Mutating a minibinder against an Acinetobacter DUF1311 protein

The target, a DUF1311 domain-containing protein from Acinetobacter: MKKLMVTSSLLILGLQAAYADSKVSNQYTICMNKAGNTATMVQCLSNETARQDARLNKAYNGLISKQSKTRKQELQTAQRLWIKYRDANCKFYLDPNGGTIAQVKSANCVMNETLKRANELENLASL

The starting design, a 91-residue minibinder: SDDDEINKKIDSALSIMVLKWSLFKLKVKYALADTDDDDEKKKIKSAAAKIAKKFIKEAEALKKLIKNADDMKTLIAIIADQKKGLAQLQQ

Predicted starting complex, target first:
């Protein structure tokens, strides 16, 4: 059993430092390190997207609850446009001629865009 | 080889199904959150339930084609999540 736990722990610690910068979860990193095919990689990315969506919604709800009526409407409009942008942008990554790599790239686009928006909303909420 | 080509097609079909299901769940979540109208929510849930049933039908068909153990594990998990989502939509 070559003590994969030790090797995985060292890899996880290195990726935890990257986590602090990018805020992906340990669960995502572990999932991707174990992924043996494209479908599993896309599942890892999809699961992380759901986690980042939860981060995003927590920040959004905290931010919007403190705004005046007009500012709530402005934030709602921005969020609706951002969702449309993310979906359209990440759909472009899904090249019909790119095989399963294009599927991974599109899933990665959705995950990264959701993470970046969560970061942005958290920063705004801290102001 | 023919086996390699068939396996690539199966891997692609599973991969795109995982992606499309994830995106569909997000779309439904935000569509429901974007309205307070109970009648509109019912229309969204009804339309979403029809689409979820199609996802489940396609996933069950794909299950018959999969031979790889990791792919089968992934597909079983996705079908379970699809059925959970359908049940929630029909409440």
């Amino acid at each position: 059993m070559k003590k994969l736990m030790v090797t995985s722990s060292l890899l996880i610690l290195g990726l935890q430092a990257a986590y602090a910068d990018s805020k992906v979860s340990n669960q995502y990193t572990i999932c991707m390190n174990k992924a043996g095919n494209t479908a599993t990689m896309v599942q890892c990315l999809s699961n992380e997207t759901a986690r980042q969506d939860a981060r995003l919604n927590k920040a959004y709800n905290g931010l919007i609850s403190k705004q005046s009526k007009t500012r709530k409407q402005e934030l709602q409009t921005a969020q609706r446009l951002w969702i449309k942008y993310r979906d359209a942008n990440c759909k472009f990554y899904l090249d019909p001629n790119g095989g399963t790599i294009a599927q991974v790239k599109s899933a990665n686009c959705v995950m990264n865009e959701t993470l970046k928006r969560a970061n942005e909303l958290e920063n705004l909420a801290s102001l | 080889s023919d086996d390699d080509e068939i396996n690539k097609k199966i891997d692609s079909a599973l991969s795109i199904m995982v992606l499309k299901w994830s995106l569909f769940k997000l779309k439904v979540k935000y569509a429901l959150a974007d309205t307070d109208d109970d009648d509109e929510k019912k229309k969204i849930k009804s339309a979403a339930a029809k689409i979820a049933k199609k996802f489940i039908k396609e996933a069950e068909a794909l299950k018959k084609l999969i031979k790889n153990a990791d792919d089968m594990k992934t597909l079983i998990a996705i079908i379970a999540d699809q059925k959970k989502g359908l049940a929630q939509l029909q409440q």

The site is mostly helical, and the binder lays its first helix along it. Binder residues L14, V18, L19 and L23 cover a largely nonpolar stretch that includes target A39, V42, L94, A107 and V110. Farther along, binder K29, Y30 and D34 meet a polar patch formed by target D53, N57 and R80, while the binder's third helix reaches the target loop around N37. All structures and changes in binding described here are computed, with none measured in an experiment.

1. What does the binder mutation L19F do to a first-helix position that rests against target L94 and A107? Prediction: it strongly destabilizes the complex, and no reliable binding pose emerges. Phenylalanine is still hydrophobic, so the likely problem is fitting a broad, rigid ring into space that suits leucine. L19 stays.

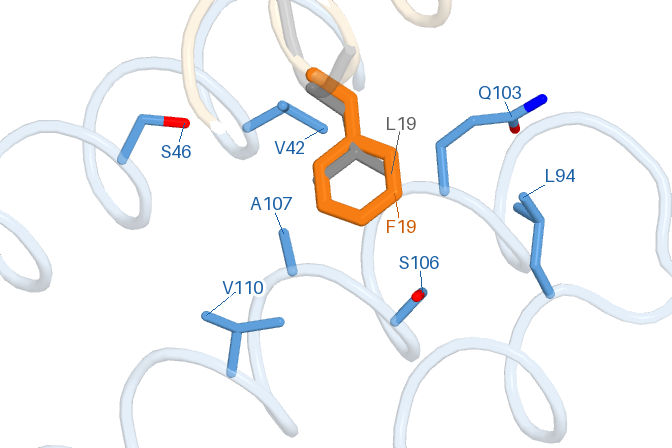
Binder mutation L19F, with the old side chain in gray, the new one in orange, and target residues including L94, Q103 and A107 in blue. Only one of the repeated predictions is pictured each time, with dashes for its possible hydrogen bonds; only those that persist from model to model count as bonds in the text.

2. How do S12V, Y30F and D34E fare together? Binder S12 hydrogen-bonds to target Q103, Y30 hydrogen-bonds to target D53 and N57, and D34 forms a salt bridge with target R80. Prediction: binding is greatly weakened, and the set is dropped. The binder shifts, leaving V12 against target T100 and F30 against target Q79 and I83, while E34 keeps the salt bridge. Losing the serine and tyrosine hydroxyls may let the helix slip, though no single mutation can be blamed.

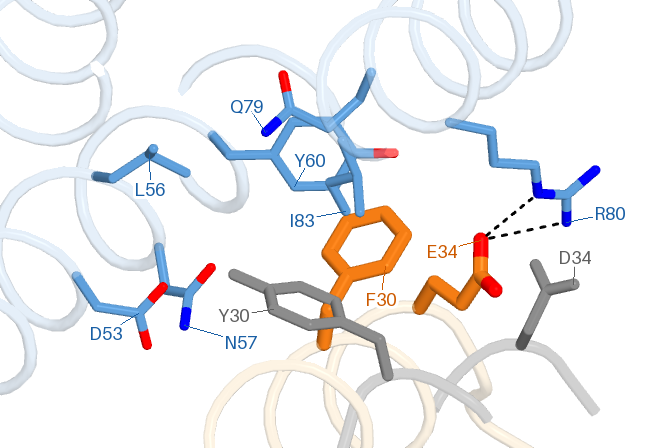
Y30F and D34E beside target D53, N57, R80 and I83.

3. What about T74W, at a third-helix position that only grazes target A39, T40 and Q43? Prediction: the mutation is neutral, and T74 stays. Tryptophan packs against those residues, and binder D11 gains contacts, but binder L14 leaves target A39 and binder D71 loses its hydrogen bond to target N37. The gains and losses appear to cancel.

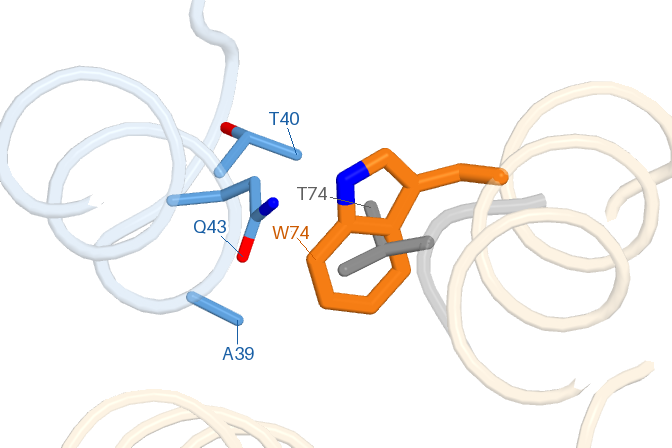
T74W with target A39, T40 and Q43.

4. What follows from D70E, which lengthens a third-helix aspartate that just brushes target N37? Prediction: binding improves, making this the best design so far. Glutamate lies against target G36 and hydrogen-bonds to its backbone and to target T40. The extra methylene probably brings the same negative charge within reach of these partners.

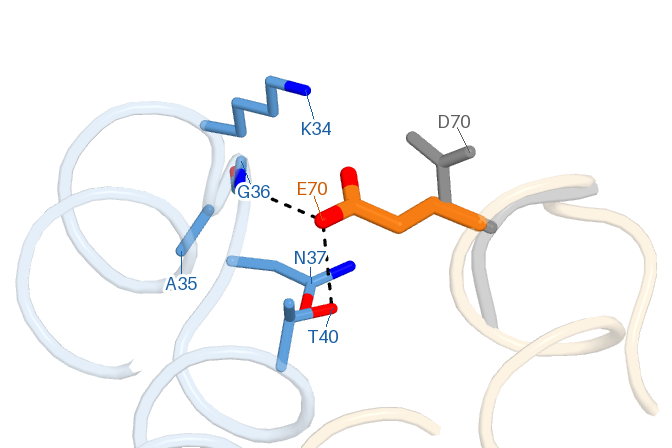
D70E beside target G36, N37 and T40.

5. With E70 in place, how does L23V affect the first helix where it leans on target V110? Prediction: the complex is severely destabilized, and the binder cannot be placed with confidence. Valine may be too short to reach its partner, and its branching near the backbone is less favorable in a helix. Leucine is retained.

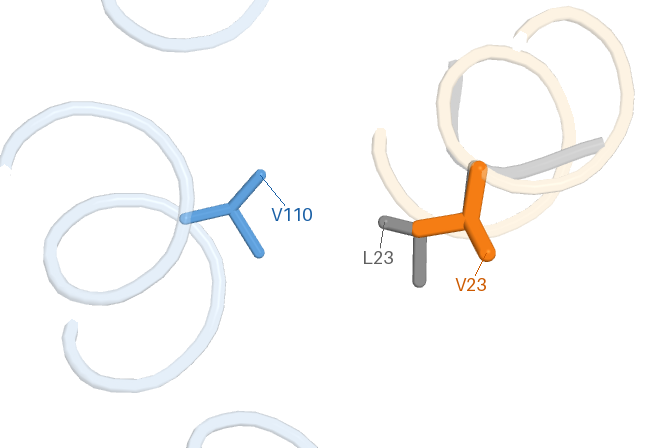
L23V and target V110, with the variant overlaid on the earlier design's pose.

6. What is the combined effect of I16A, Y30N and D34E? Binder I16 contacts target L94 and Q103, Y30 sits among target D53, N57 and I83, and D34 pairs with target R80. Prediction: the combination is highly deleterious and is set aside. There is no dependable pose to inspect. Shrinking both isoleucine and tyrosine plausibly removes too much packing, but their effects cannot be separated from that of D34E.

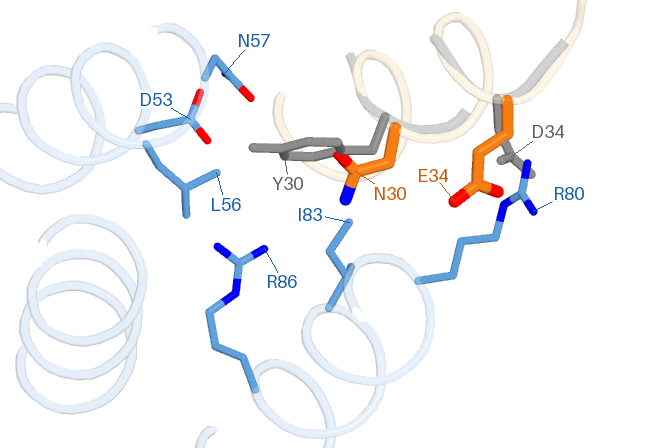
Y30N and D34E overlaid on the earlier pose, near target D53, N57, R80 and I83.

7. What happens with Y30K alone, replacing the tyrosine that hydrogen-bonds to target D53 and N57 and lies against target I83? Prediction: binding is sharply impaired, with no trustworthy pose, so Y30 stays. Lysine could in principle pair with the target aspartate, but charge seems a poor substitute for a ring that both packs and holds a hydroxyl in position.

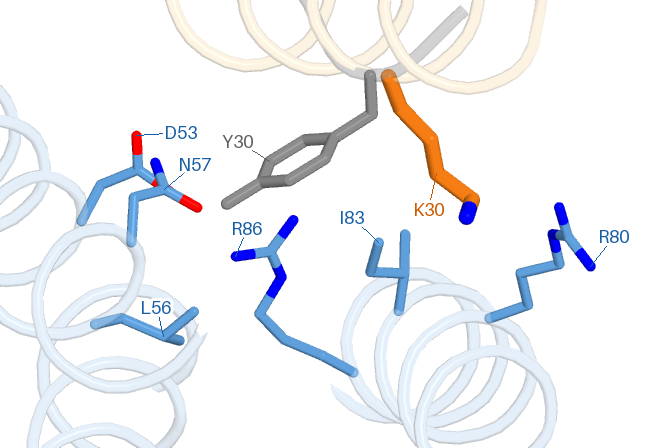
Y30K overlaid on the earlier pose, among target D53, N57 and I83.

8. How does the complex respond to S15A, where the binder's serine touches target A39 and hydrogen-bonds to target Q103? Prediction: it is stabilized, and A15 joins E70 in the best design so far. Alanine nestles against target T38, A39 and Q103. Binder D11 gains a hydrogen bond to the backbone of target T38, although binder I16 loses touch with target L94. A small, helix-favoring methyl group may suit this close approach better than a hydroxyl that must shed its water.

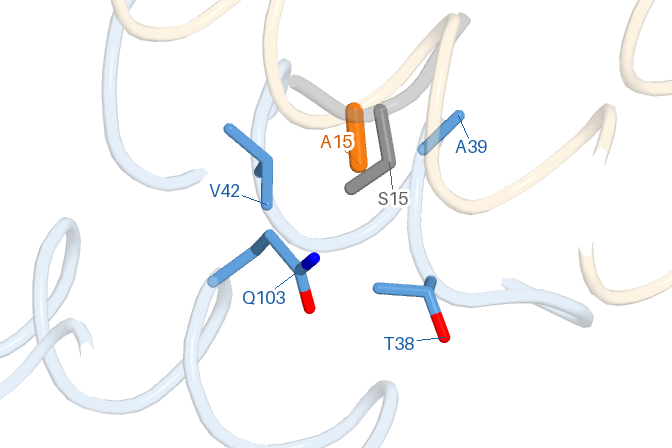
S15A with target T38, A39, V42 and Q103.

9. What do D11W, S22T and E70H do as a group? Binder D11 hydrogen-bonds to target T38 and A39, S22 lightly touches target S46, and E70 hydrogen-bonds to target G36, N37 and T40. Prediction: they weaken binding drastically and are discarded. No convincing pose remains. One possible cause is the loss of carboxylates that accept hydrogen bonds from the target backbone, though the added bulk could matter too.

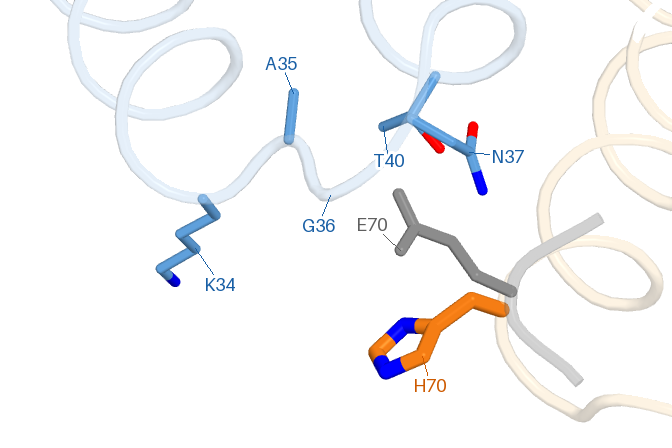
E70H near target G36, N37 and T40.

10. Does A77D matter, at a third-helix position with no lasting target contact? Prediction: binding is essentially unchanged, and A77 stays. The aspartate only skims target Q43, so it probably lies too far toward the edge of the interface to contribute much.

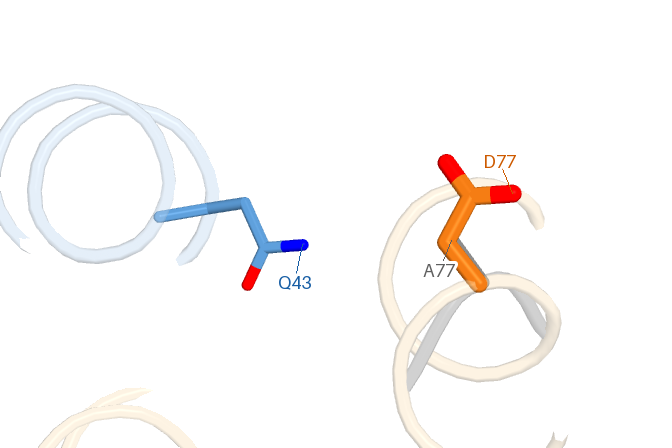
A77D and target Q43.

11. What comes of combining I16P, D71L and I78L? Binder I16 rests on target Q103, D71 hydrogen-bonds to target N37, and I78 lies against target Q43. Prediction: the set is beneficial, and all three mutations enter the best design so far. P16 still contacts target Q103, L71 packs against target N37, and L78 makes only glancing contact with target Q43. Elsewhere, binder S22 gains a hydrogen bond to target S46, and binder L19 and E70 reach target Q103 and A35, respectively, while binder S12 loses its bond to target Q103. Proline usually strains a helix, so a subtle reseating may be involved, but no mutation can take the credit alone.

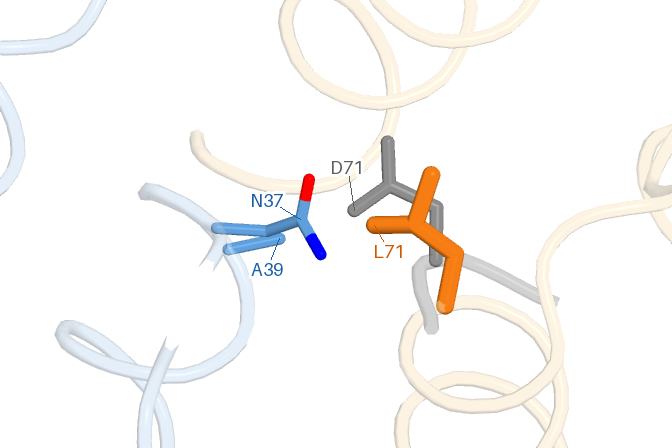
D71L beside target N37 and A39.

12. What does L78E change, given that the leucine hardly reaches target Q43? Prediction: the effect is neutral, and L78 is kept. Glutamate hydrogen-bonds to target Q43, while binder T74 loses its packing against target A39. A peripheral hydrogen bond competes with water, which may explain why it buys so little.

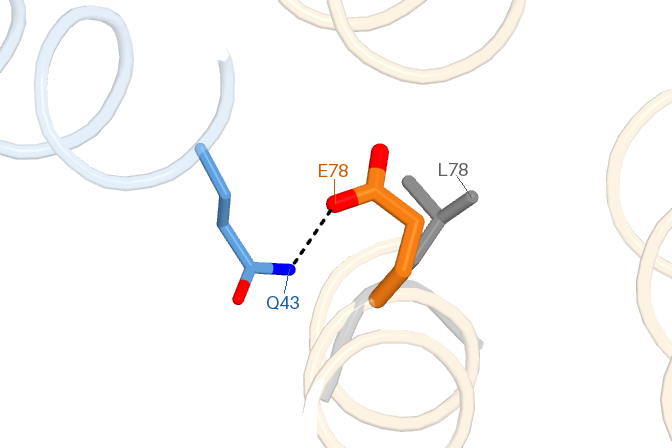
L78E and target Q43.

13. How do L23F, D34P and E70R act together? Binder L23 touches target V110, D34 pairs with target R80, and E70 engages the target loop from A35 to N37, along with T40. Prediction: they greatly destabilize the complex, and none is carried forward. F23 keeps target V110 and adds target K91, but P34 loses the salt bridge and R70 makes only faint contact with the loop. The lost polar interactions, perhaps with helix strain from proline, seem to outweigh any added packing.

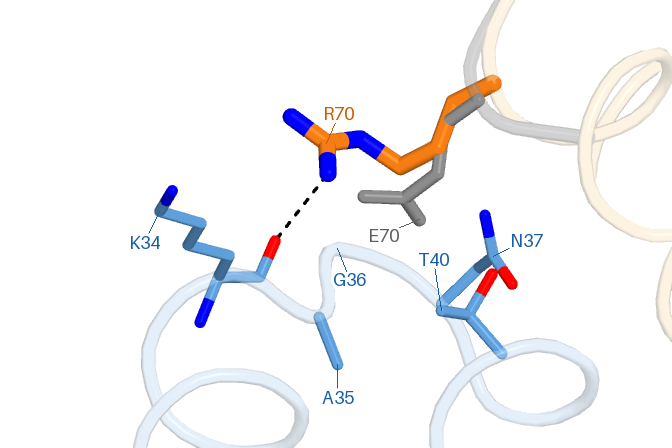
E70R with target K34, G36, N37 and T40.

14. What is the effect of A15Y, where the binder's alanine meets target T38, A39 and Q103? Prediction: it is strongly deleterious and yields no reliable pose, so A15 stays. Since serine and alanine both fit here, the likeliest explanation is that a tyrosine ring has no room between the helices.

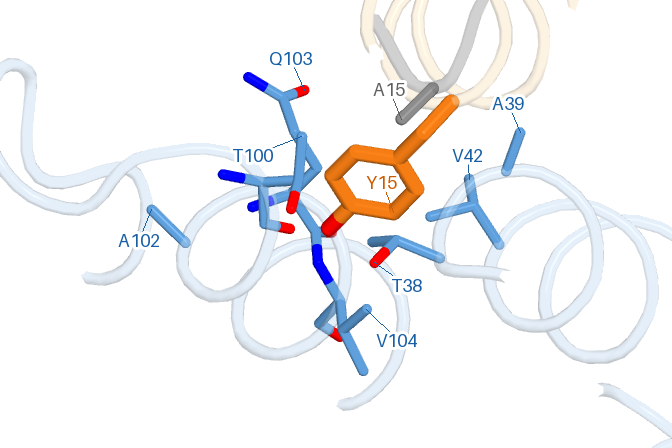
A15Y overlaid on the earlier pose, with target T38, A39 and Q103.

15. What happens when E70D restores the original aspartate, shortening the side chain that hydrogen-bonds to target G36, N37 and T40? Prediction: the reversal is neutral, and E70 remains. Aspartate only brushes target N37 and T40, so the contacts do not explain the result. The advantage of glutamate in trial 4 may depend on the surrounding sequence, which has since changed.

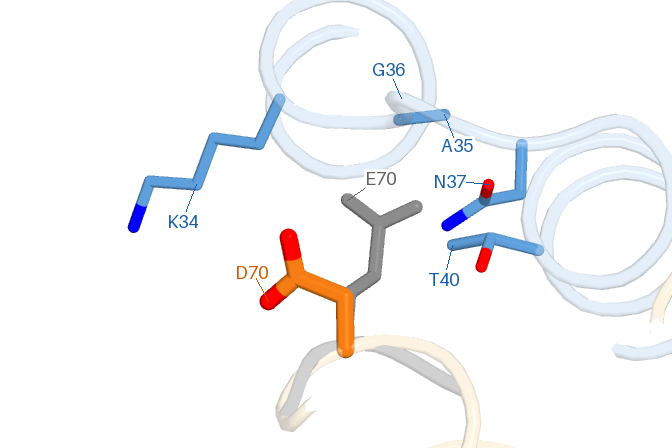
E70D beside target G36, N37 and T40.

16. Where do L19K, S22H and E70M lead? Binder L19 contacts target L94, Q103 and A107, S22 hydrogen-bonds to target S46, and E70 bonds to the target loop and T40. Prediction: binding is impaired, and the set is not kept. K19 lies against target V42, S106 and A107, H22 against target S46, and M70 against target A35, G36 and T40. Packing persists, so the cost may come from the lost hydrogen bonds or from placing a charge in nonpolar surroundings.

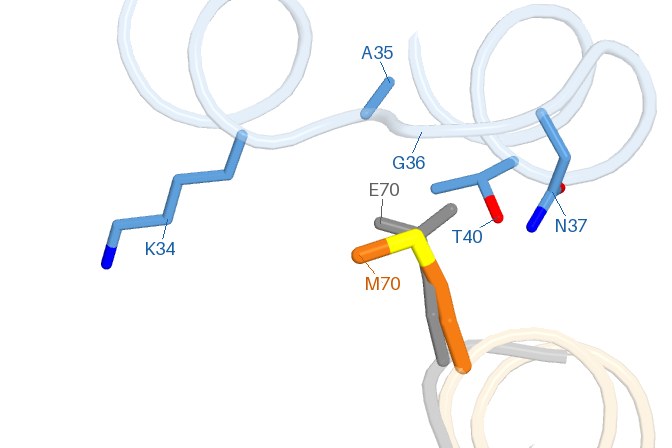
E70M with target A35, G36 and T40.

The best design overall comes from trial 11 and carries S15A, I16P, D70E, D71L and I78L. It is predicted to bind much more strongly than the start, with a confidently modelled interface.

Its sequence: SDDDEINKKIDSALAPMVLKWSLFKLKVKYALADTDDDDEKKKIKSAAAKIAKKFIKEAEALKKLIKNAELMKTLIALIADQKKGLAQLQQ

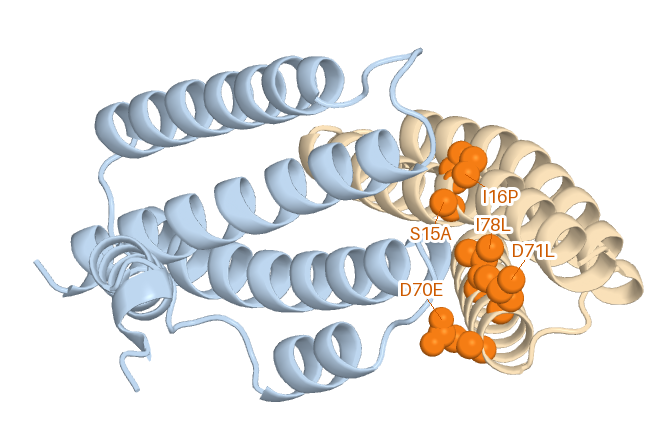
The final complex, with the target in pale blue, the binder in pale orange, and side chains that differ from the start as orange spheres.

Against this target, the predictions favor a binder whose first helix fits closely. That means a small residue at position 15, preferably alanine, and leucines at 19 and 23 facing target L94, A107 and V110. Tyrosine at 30 supplies both a ring for target I83 and a hydroxyl for target D53 and N57. Polar contacts complete the modelled helix interface, though none is tested alone: binder D11 with target T38 and A39, S22 with target S46, K29 with target D53, and D34 with target R80.

On the binder's third helix, the predictions favor an acidic residue at 70, with glutamate matching or beating aspartate, while positions 74, 77 and 78 tolerate the single mutations tried without gaining from them. P16, L71 and L78 are supported only as a set. The clearest things to avoid are aromatic bulk at 15 or 19, shortening 23 to valine, and giving up the tyrosine at 30.